# Reading a nanobody interface on an AMIN-like domain, one replacement at a time

The target is the AMIN-like domain-containing protein from Streptomyces, and the binder is a nanobody; numbering simply counts along each chain.

Target sequence: MPTARRALARFVAPAATALLATLVAAPAASAMPAGTIVETCDNICIDGVRAATHDGYDRIVFDLGTGTLPQVSITQSASPGYGMPSGETKNLAITGSSYLFAEFSPARAGDYAETNPVVKPFSLPTVKGVQYLYEQHSQPGFGISLNGPISRYNVFTLTSPNRVVIDIYR

Starting nanobody, the first parent: EVQLVESGGGLVQAGGSLRLSCAASGSISGVLGMGWYRQAPGKQRVVVASIYSNGVTFYSNSVKGRFTISRDNAKNTVYLQMNSLKPEDTAVYYCWLLKEDGGEYWGQGTQVTVSS

Computed backbone of the complex, before any changes:
Amino acid sequence: MPTARRALARFVAPAATALLATLVAAPAASAMPAGTIVETCDNICIDGVRAATHDGYDRIVFDLGTGTLPQVSITQSASPGYGMPSGETKNLAITGSSYLFAEFSPARAGDYAETNPVVKPFSLPTVKGVQYLYEQHSQPGFGISLNGPISRYNVFTLTSPNRVVIDIYR
Amino acid sequence: EVQLVESGGGLVQAGGSLRLSCAASGSISGVLGMGWYRQAPGKQRVVVASIYSNGVTFYSNSVKGRFTISRDNAKNTVYLQMNSLKPEDTAVYYCWLLKEDGGEYWGQGTQVTVSS
């Protein structure tokens, strides 16, 4: 298995920040506003997805709730098509040159699609976008649209907080 | 630079129907998706339904089977047909637009009130 824990780079923040309005500053790691329902999931919830480019690769991070980290299965494809439980075939909304389909097991999407856009464009050098597909049998799935061919990728988990990371190399 | 204008909200009795409309104008090239969110008093804004350029639709579990989203591409307009309305559907409904570059745009909101 790839190394599951990465040393996080610690950067000294540049002191040049003249904060004009810091009232938004540092709402702790936290807290959803009053009146927000945080869904409790069997095993673990997938709460969101983000992505950023790094030297030599793009990183996708799935932010997870508390619970037991899932296994992640990746299927590579040249086609944006995927099958629905109904038997219908659908296409990812963001098309690219190649695709990765990720399935988390066991996990729950919970309120993911109610609190996140189902389709997230990122417009990074490699990662064009990520789309939530559906969940069946505690196995939520996502489609990842890419620029260029699939060469190498690495999938691993992190804790504190729980995350699934996919690095896609150029 | 994107303007979203909602219409069709109002007061309706439980079991009734309403049809919301949202017309998009301005800098509307590169639209990836449109949809509806709602916010009840004291609660966060959550998705109701969305529709994307590839025809994919999403419905929250609370409205699935009762609400239908549709889009008229020629008019850049999205519709929400709301049937079998319940008091729990009472909220401000916001039109939402997502561009391919990640930009999100919101309408002013339209009140829907379902009386028992």
């Amino acid at each position: 298995m790839p190394t599951a824990r990465r040393a996080l780079a610690r950067f000294v923040a540049p002191a040049a920040t003249a904060l004009l309005a810091t009232l938004v500053a540092a709402p702790a790691a936290s807290a959803m506003p009053a009146g927000t329902i945080v869904e409790t999931c069997d095993n673990i919830c997938i709460d969101g997805v983000r992505a950023a480019t790094h030297d030599g690769y793009d990183r996708i991070v799935f932010d997870l709730g508390t619970g037991t980290l899932p296994q992640v299965s990746i299927t590579q494809s040249a086609s944006p098509g995927y099958g629905m439980p109904s038997g219908e075939t659908k296409n990812l909304a963001i098309t690219g040159s190649s695709y990765l389909f990720a399935e988390f097991s066991p996990a729950r999407a919970g309120d993911y699609a109610e609190t996140n856009p189902v389709v997230k464009p990122f417009s990074l050098p490699t990662v064009k976008g990520v789309q939530y597909l559906y969940e069946q049998h505690s196995q939520p799935g996502f489609g990842i649209s890419l620029n260029g061919p699939i060469s190498r990728y690495n999938v691993f988990t992190l804790t504190s907080p729980n995350r699934v990371v996919i690095d896609i190399y150029r | 630079e994107v303007q979203l204008v909602e219409s069709g909200g109002g007061l309706v009795q439980a079991g009734g129907s309403l049809r919301l409309s949202c017309a998009a104008s301005g800098s509307i090239s590169g639209v990836l998706g449109m949809g509806w969110y709602r916010q009840a008093p004291g609660k966060q804004r959550v998705v109701v339904a969305s529709i994307y350029s590839n025809g994919v639709t999403f419905y929250s579990n609370s409205v699935k089977g009762r609400f239908t989203i549709s889009r008229d591409n020629a008019k850049n307009t999205v519709y929400l047909q709301m049937n079998s309305l319940k008091p729990e559907d009472t909220a401000v409904y916001y039109c939402w637009l997502l561009k391919e570059d990640g930009g999100e745009y919101w309408g002013q909101g339209t009140q829907v009130t379902v009386s028992s």

Every structure and every verdict on binding here is computed from predicted complexes; nothing has been measured.

## Phe58Tyr + Leu98Trp + Lys99Thr

Q: In the parent, the binder's Phe58, in the second binding loop (CDR2), packs against target Ala113 and Val118. Leu98, in CDR3, lies on target Pro121, and neighboring Lys99 only grazes that proline. What happens when they become Tyr, Trp and Thr?

A: Predicted binding is far weaker, and the parent stays. The model finds no reliable placement for the variant, so there are no new contacts to read. The much bulkier Trp98 may crowd the spot by Pro121, but the three replacements cannot be separated.

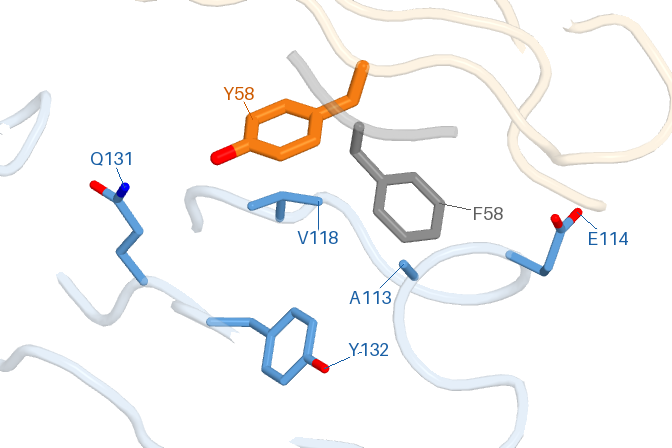
Close-up of Phe58Tyr near target Ala113, Glu114 and Val118, with the old side chain gray, the new one orange and the target's residues blue. Only one of the repeated predictions is pictured each time, with dashes for its possible hydrogen bonds; some don't hold up in repeat predictions, and the text doesn't count them.

## Gly55Gln + Leu98Glu + Glu100Asp

Q: Leu98 still rests on target Pro121. Glu100, also in CDR3, has slight contact with target Pro121 and Ser123, while Gly55 in CDR2 has no lasting contact. Can this parent take Gln55, Glu98 and Asp100?

A: This step is predicted to be strongly damaging, so the parent is unchanged. Again no dependable docked arrangement emerges. Glu98 would put a negative charge where an apolar side chain met a proline, a plausible part of the problem.

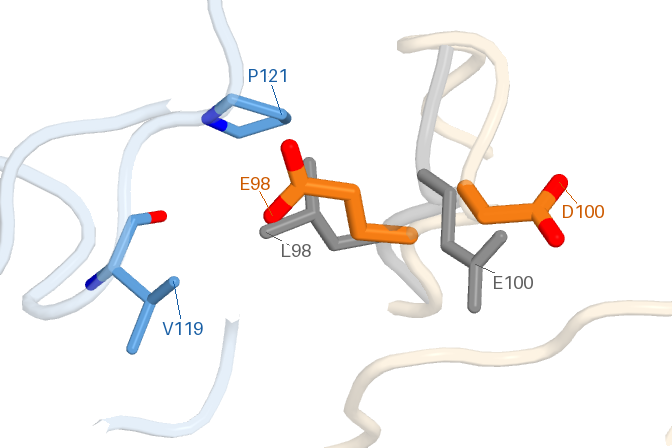
Close-up of Leu98Glu and Glu100Asp, laid onto the parent's pose, beside target Val119 and Pro121.

## Leu32Asp + Asn54Ala + Glu100Pro

Q: Leu32, in CDR1, nestles against target Ala93, Ile94 and Pro121. In CDR2, Asn54 uses its side chain to hydrogen-bond the backbone of target Asn91 and also packs on Ala93. Glu100 lightly meets Pro121 and Ser123. What do Asp, Ala and Pro do in their places?

A: Together they are expected to reduce affinity greatly, and the parent is kept. The variant's position on the target cannot be predicted with confidence. A charged Asp32 is probably a poor match for the apolar patch that Leu32 covers.

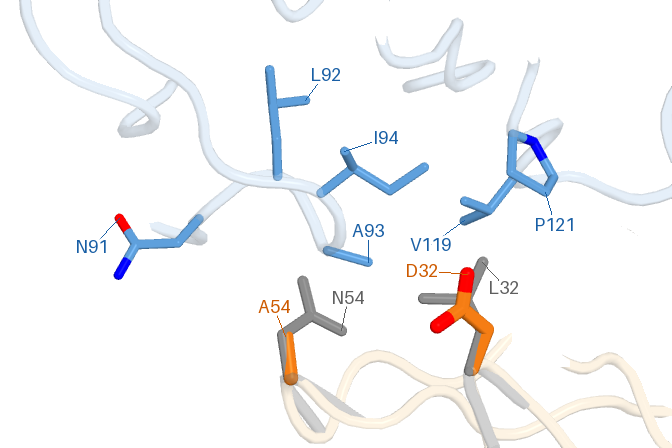
Close-up of Leu32Asp and Asn54Ala, laid onto the parent's pose, with target Asn91, Ala93, Ile94 and Pro121.

## Leu32Arg + Tyr52Gln + Gly102Pro

Q: The same Leu32 now becomes Arg, reversing the charge just tried. Tyr52, in CDR2, packs on target Ala93, Val118 and Val119 and becomes Gln; Gly102, in CDR3, is close to Pro121 and becomes Pro. Does a positive charge fare differently?

A: Predicted affinity decreases sharply, leaving the parent in place. With the complex poorly defined, no contact can be trusted. Arg32 and Gln52 both bring polarity to largely apolar surroundings, which may explain some of the loss.

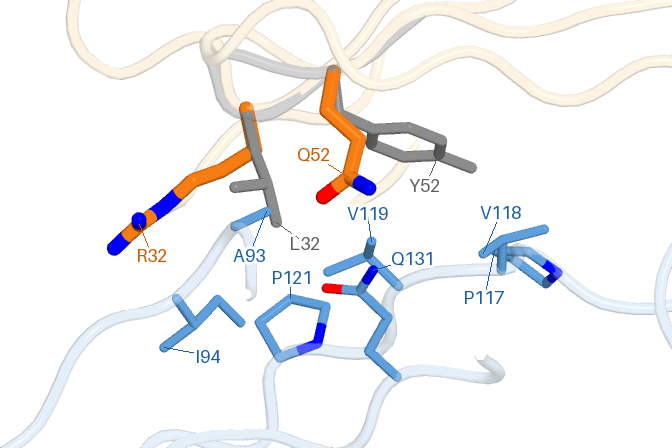
Close-up of Leu32Arg and Tyr52Gln, laid onto the parent's pose, near target Ala93, Ile94, Val118 and Val119.

## Leu32Asp + Tyr52Trp + Asp101Tyr

Q: Asp32 returns in new company. Tyr52, on target Ala93, Val118 and Val119, becomes the larger aromatic Trp, and Asp101 in CDR3, which just reaches target Ser123, becomes Tyr. Could two added aromatic side chains offset the charge?

A: Predicted binding is again far weaker, and the parent carries on. The model cannot settle how this variant sits. Asp32's charge against an apolar patch remains a reasonable suspect, though Trp52 and Tyr101 changed at the same time.

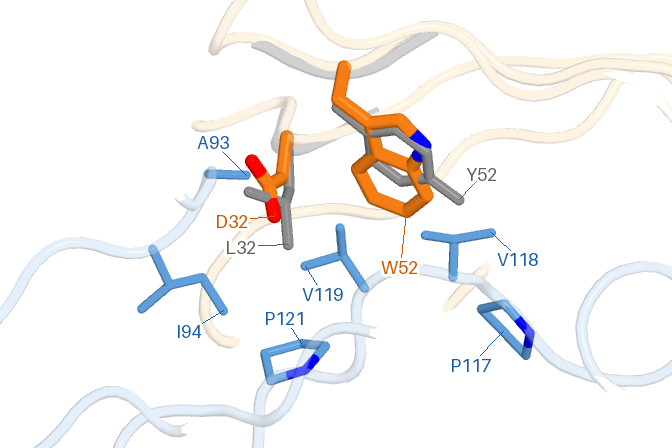
Close-up of Tyr52Trp and Leu32Asp, laid onto the parent's pose, around target Ala93, Ile94, Val118 and Pro121.

## Tyr52Leu + Val56Ile + Phe58Tyr

Q: These CDR2 replacements look mild. Tyr52 covers target Ala93, Val118 and Val119; Val56 lightly touches Asn91 and Gln131; Phe58 packs on Ala113 and Val118. Are Leu, Ile and Tyr close enough substitutes?

A: Apparently not: a large drop in affinity is predicted, and the parent remains. Its docking is too uncertain to supply new contacts. Leu52 lacks the aromatic ring of Tyr, but the old contacts alone do not explain so large a loss.

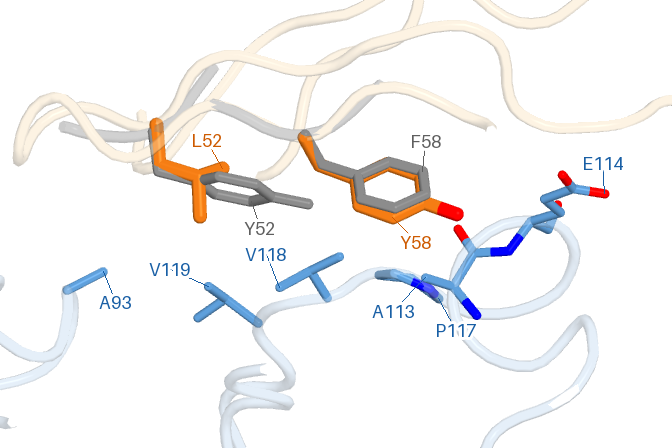
Close-up of Tyr52Leu and Phe58Tyr, laid onto the parent's pose, by target Ala93, Ala113, Val118 and Val119.

## Tyr52Phe + Val56Thr + Lys99Val

Q: Phe52 would keep the ring of Tyr52, which lies on target Ala93, Val118 and Val119, and drop only its hydroxyl. Val56, near Asn91 and Gln131, becomes Thr, while Lys99, at the edge of Pro121, becomes Val. Is keeping the ring enough?

A: Not in this combination, which is predicted to be severely damaging; the parent holds. The interface is not confidently resolved, and the listed contacts offer no clear reason.

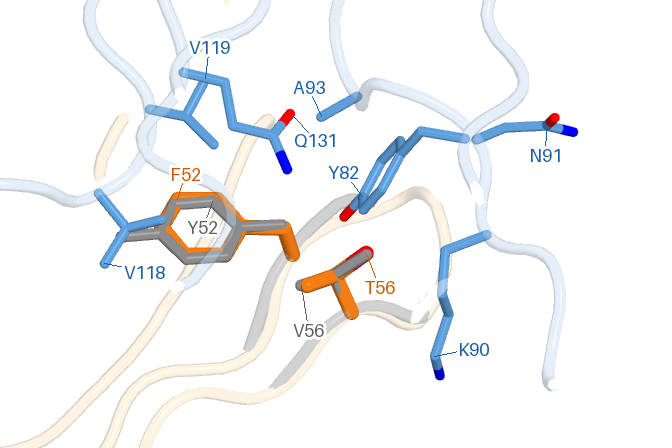
Close-up of Tyr52Phe and Val56Thr, laid onto the parent's pose, with target Asn91, Ala93, Val118 and Gln131.

## Tyr52Phe + Asn54Glu + Val56Asp

Q: Phe52 appears again, now with two acidic partners. Asn54 hydrogen-bonds the backbone of target Asn91 and packs on Ala93; Val56 brushes Asn91 and Gln131; Tyr52 packs on Ala93, Val118 and Val119. How does the surface receive Glu54 and Asp56?

A: The prediction is a much lower affinity, so the parent does not change. No convincing bound arrangement is found. Two new negative charges close together in CDR2 may be costly, though Phe52 changed too.

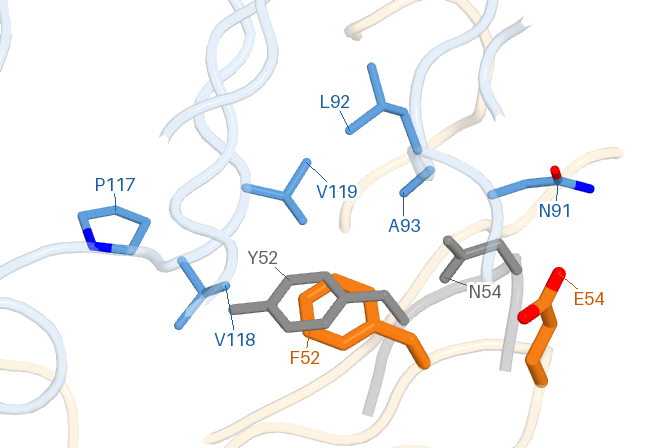
Close-up of Tyr52Phe and Asn54Glu near target Asn91, Ala93, Val118 and Val119.

## Ser53Asn + Phe58Gln + Gly102Asn

Q: Ser53, in CDR2, scarcely reaches target Ala93. Phe58 packs on Ala113 and Val118, and Gly102 grazes Pro121. What if all three become amide side chains, one of them replacing an aromatic ring?

A: Predicted affinity increases, and this variant becomes the parent. The binder shifts on the target. Gln58 still packs on Ala113 and Val118 while its side chain hydrogen-bonds the backbone of Ala113, Asn116 and Val118. Asn102 now packs on Pro121, Asn53 still makes slight contact, and the binder's Asn61 gains a hydrogen bond to Glu114 as Ser60 loses its packing there. Gln58's added polar contacts likely help, but the gain belongs to the set.

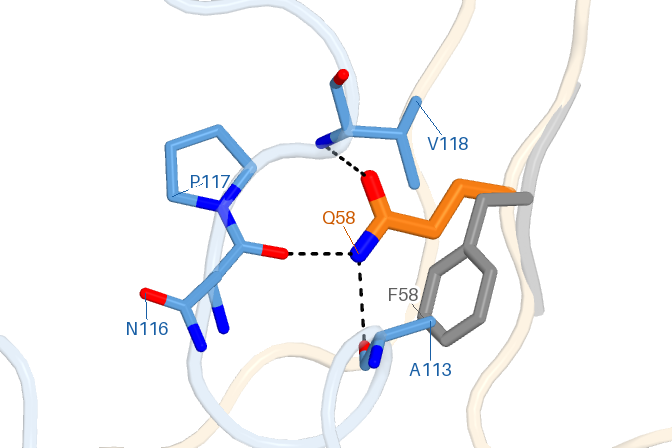
Close-up of Phe58Gln, with the earlier binder laid onto the new pose, at target Ala113, Asn116 and Val118.

## Leu32Tyr + Tyr52Trp + Asn53Gly

Q: In the new parent, Leu32 packs on target Ala93, Ile94, Val119 and Pro121. Tyr52 packs on Val118 and Val119, with its side chain hydrogen-bonded to the backbone of Val118. Asn53 lies near Ala93. Do larger aromatics at 32 and 52 suit this arrangement?

A: They come with a steep predicted loss of affinity, and the parent stays. The model gives no clear account of the new interface. Extra bulk at two already packed positions may be hard to fit, with Gly53 a further unknown.

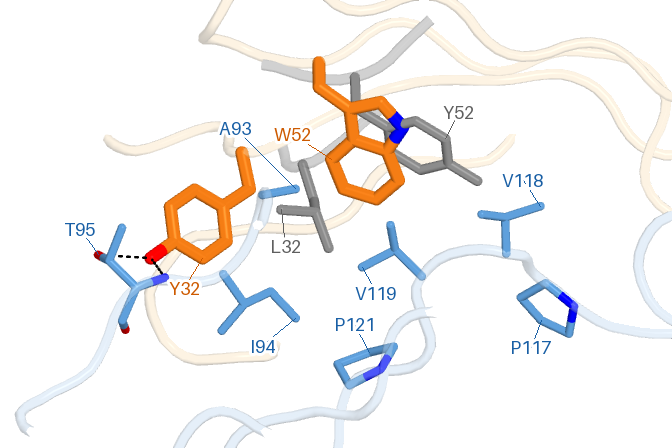
Close-up of Leu32Tyr and Tyr52Trp among target Ala93, Ile94, Val118, Val119 and Pro121.

## Tyr52Met + Gln58Tyr + Glu100Tyr

Q: Gln58 holds its backbone hydrogen bonds to target Ala113, Asn116 and Val118. Tyr52 packs on Val118 and Val119 and bonds to the backbone of Val118, while Glu100's own backbone hydrogen-bonds Ser123. What follows from Met52, Tyr58 and Tyr100?

A: Predicted binding becomes far weaker; the parent is retained. The variant's contacts cannot be read reliably. Tyr58 lacks the amide group with which Gln58 makes its polar contacts, a likely contributor among three simultaneous changes.

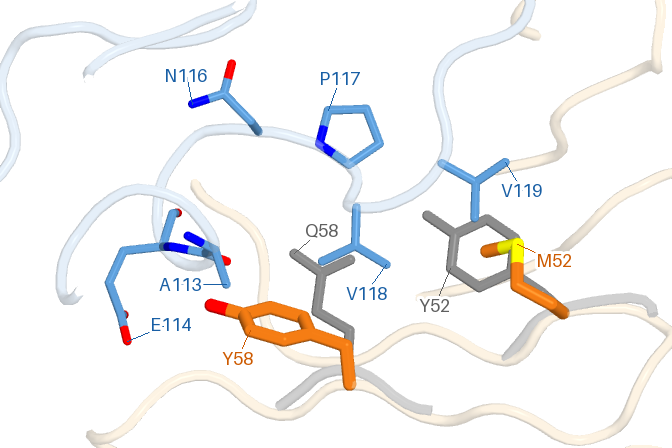
Close-up of Gln58Tyr and Tyr52Met, laid onto the parent's pose, by target Ala113, Asn116, Val118 and Val119.

## Asn54Tyr

Q: One replacement stands alone here. Asn54's side chain hydrogen-bonds the backbone of target Asn91 and packs on Ala93. Is an aromatic ring worth giving up that bond?

A: The exchange is predicted to be advantageous, and Tyr54 enters the parent. After a shift in the binder's position, Tyr54 packs on Asn91, Ala93 and Thr95. Asn53 now packs on Ala93 and Val56 on Gln131, while Tyr52 loses its hydrogen bond to Val118. The larger ring's broader packing probably outweighs the lost bonds.

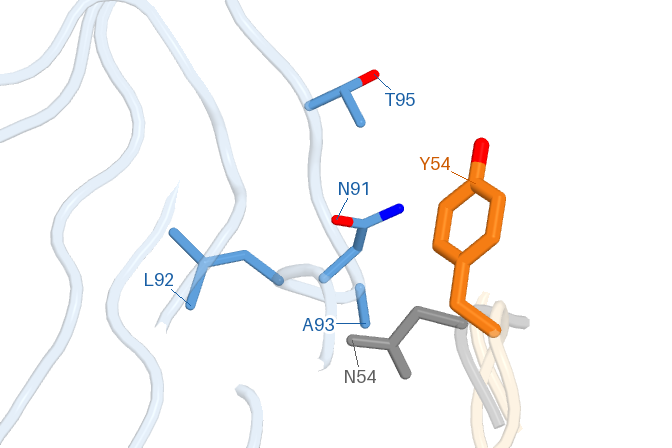
Close-up of Asn54Tyr, with the earlier binder laid onto the new pose, at target Asn91, Ala93 and Thr95.

## Leu32Ile + Leu98Ser + Gly103Ser

Q: Leu32 sits on target Ala93, Ile94, Val119 and Pro121, and Leu98 on Pro121. Gly103, in CDR3, has no lasting contact. Can the parent accept Ile32 and two serines, one replacing an apolar side chain?

A: Yes, by prediction: the set is expected to enhance affinity and becomes the parent. Ile32 keeps Ile94 and Pro121 but loses the other two, Ser98 only skims Pro121, and Ser103 adds no contact. Elsewhere, Asn53's side chain bonds to the backbone of Ala93, Gly55's backbone bonds to Lys90, and Glu100 packs on Ile94. Val56's packing on Gln131 and Glu100's backbone bond to Ser123 disappear. Ile32 at least preserves apolar character; which replacement drives the gain is unclear.

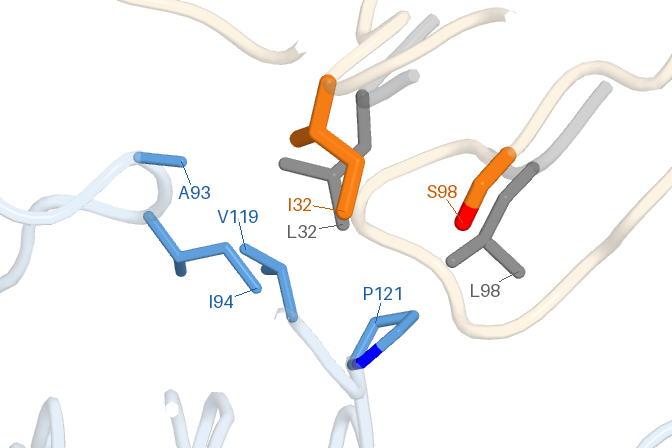
Close-up of Leu32Ile and Leu98Ser near target Ala93, Ile94, Val119 and Pro121.

## Tyr52Val + Asn53Phe + Asn102Leu

Q: Tyr52 packs on target Val118 and Val119. Asn53 packs on Ala93 and hydrogen-bonds its backbone, and Asn102 packs on Pro121 and Phe122. Would three apolar side chains grip this surface better?

A: The model expects the opposite, with a large fall in affinity, and the parent survives. It offers no firm placement for the trio. Phe53 cannot make the side-chain hydrogen bond that Asn53 provides, which may account for part of the loss.

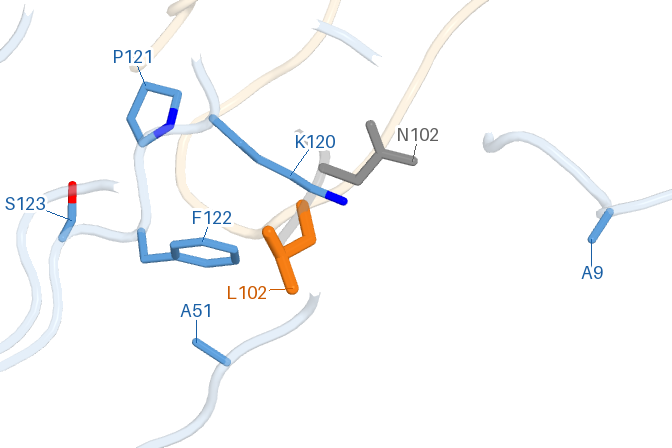
Close-up of Asn102Leu beside target Lys120, Pro121, Phe122 and Ser123.

## Tyr52Phe + Ser98Trp + Glu100Leu

Q: Tyr52 rests on target Val118 and Val119, and Ser98 barely meets Pro121. Glu100 packs on Ile94 and forms a salt bridge with Lys128. Can Phe52, Trp98 and Leu100 gain more through packing than they give up?

A: Predicted affinity decreases greatly, so the parent is kept, although this time the contacts are visible. Phe52 retains its packing, and Trp98 spreads over Pro117, Val119, Lys120 and Pro121. Leu100 stays on Ile94 and its backbone bonds to Ser123, but the salt bridge is gone. So are the hydrogen bonds from Asn53, Gly55 and Asn61. Lost charge pairing and polar contacts probably outweigh Trp98's added packing.

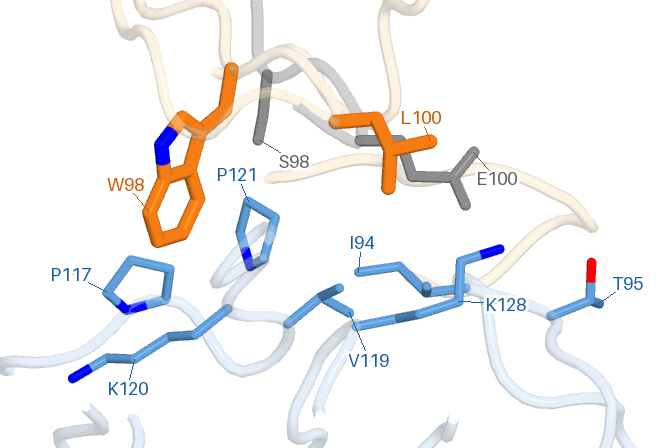
Close-up of Glu100Leu and Ser98Trp around target Ile94, Pro117, Pro121 and Lys128.

## Tyr52Phe + Tyr54Glu + Val56Asn

Q: Tyr54 packs on target Asn91, Ala93 and Thr95, and Tyr52 on Val118 and Val119. Val56 loosely touches several residues, including Tyr82, Asn91 and Gln131. Would Phe52, Glu54 and Asn56 exchange packing for useful polar contacts?

A: They do form polar contacts, yet predicted binding is weaker and the parent stands. As the binder shifts, Glu54 hydrogen-bonds Asn91 but no longer packs on Ala93 or Thr95. Asn56 bonds to Tyr82, Gln131 and the backbone of Asn91, and Phe52 keeps its packing. Asn53 loses its bond to Ala93. Losing Tyr54's aromatic packing is a likely cost.

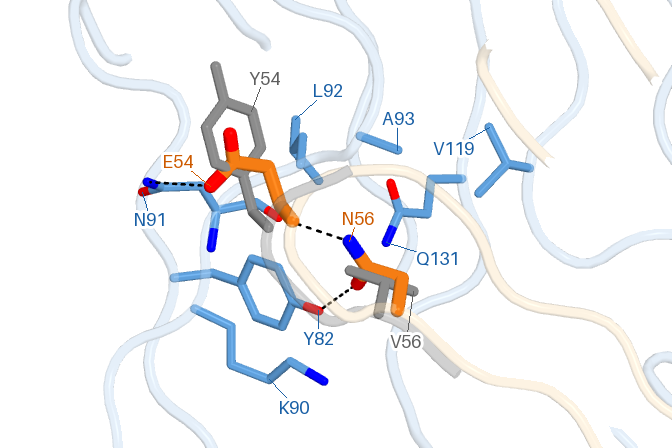
Close-up of Val56Asn and Tyr54Glu near target Tyr82, Asn91, Ala93 and Gln131.

## The final design

The best design is the parent created by Leu32Ile + Leu98Ser + Gly103Ser, which also carries Ser53Asn, Asn54Tyr, Phe58Gln and Gly102Asn. Its predicted binding is far stronger than the starting nanobody's, and its modelled placement is confident.

Final nanobody: EVQLVESGGGLVQAGGSLRLSCAASGSISGVIGMGWYRQAPGKQRVVVASIYNYGVTQYSNSVKGRFTISRDNAKNTVYLQMNSLKPEDTAVYYCWLSKEDNSEYWGQGTQVTVSS

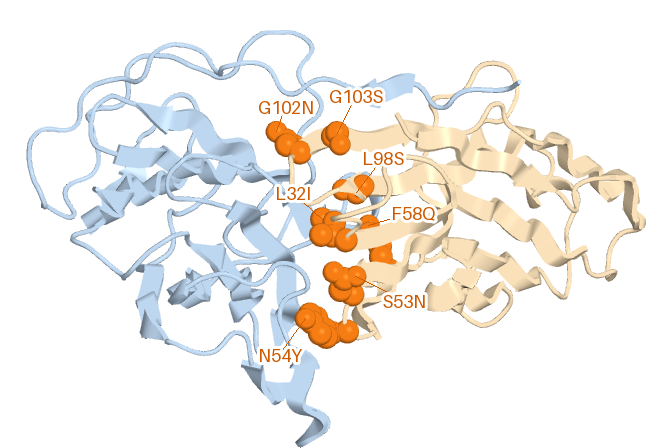
The whole final complex, with the target pale blue, the binder pale orange and the side chains that differ from the start shown as orange spheres.

## What this target wants from a binder

The predictions favor a compact apolar side chain at binder position 32, facing target Ile94 and Pro121. Leu and Ile both appear in successful parents, while sets containing Asp, Arg or Tyr fail. At 54, a broad aromatic ring over Asn91, Ala93 and Thr95 has the clearest support, because Asn54Tyr was tested alone.

Position 58 favors Gln, whose side chain reaches the backbone of Ala113, Asn116 and Val118; both sets that introduce Tyr there fare badly. Asn53 and Asn102 also belong to the best design, the first bonding to Ala93's backbone and the second packing on Pro121 and Phe122. Their separate worth is unproven. Keeping Tyr52 on Val118 and Val119 is prudent, since every set replacing it loses, though none isolates it.

In CDR3, keeping Glu100 preserves its salt bridge with Lys128, and a small Ser98 is accepted where sets with Trp or Glu fail. The main things to avoid are charge against the apolar patch at 32, and trading established polar contacts for bulk. More hydrogen bonds are no guarantee either, as the Glu54 and Asn56 set shows. These lessons remain predictions, and most rest on replacements made together.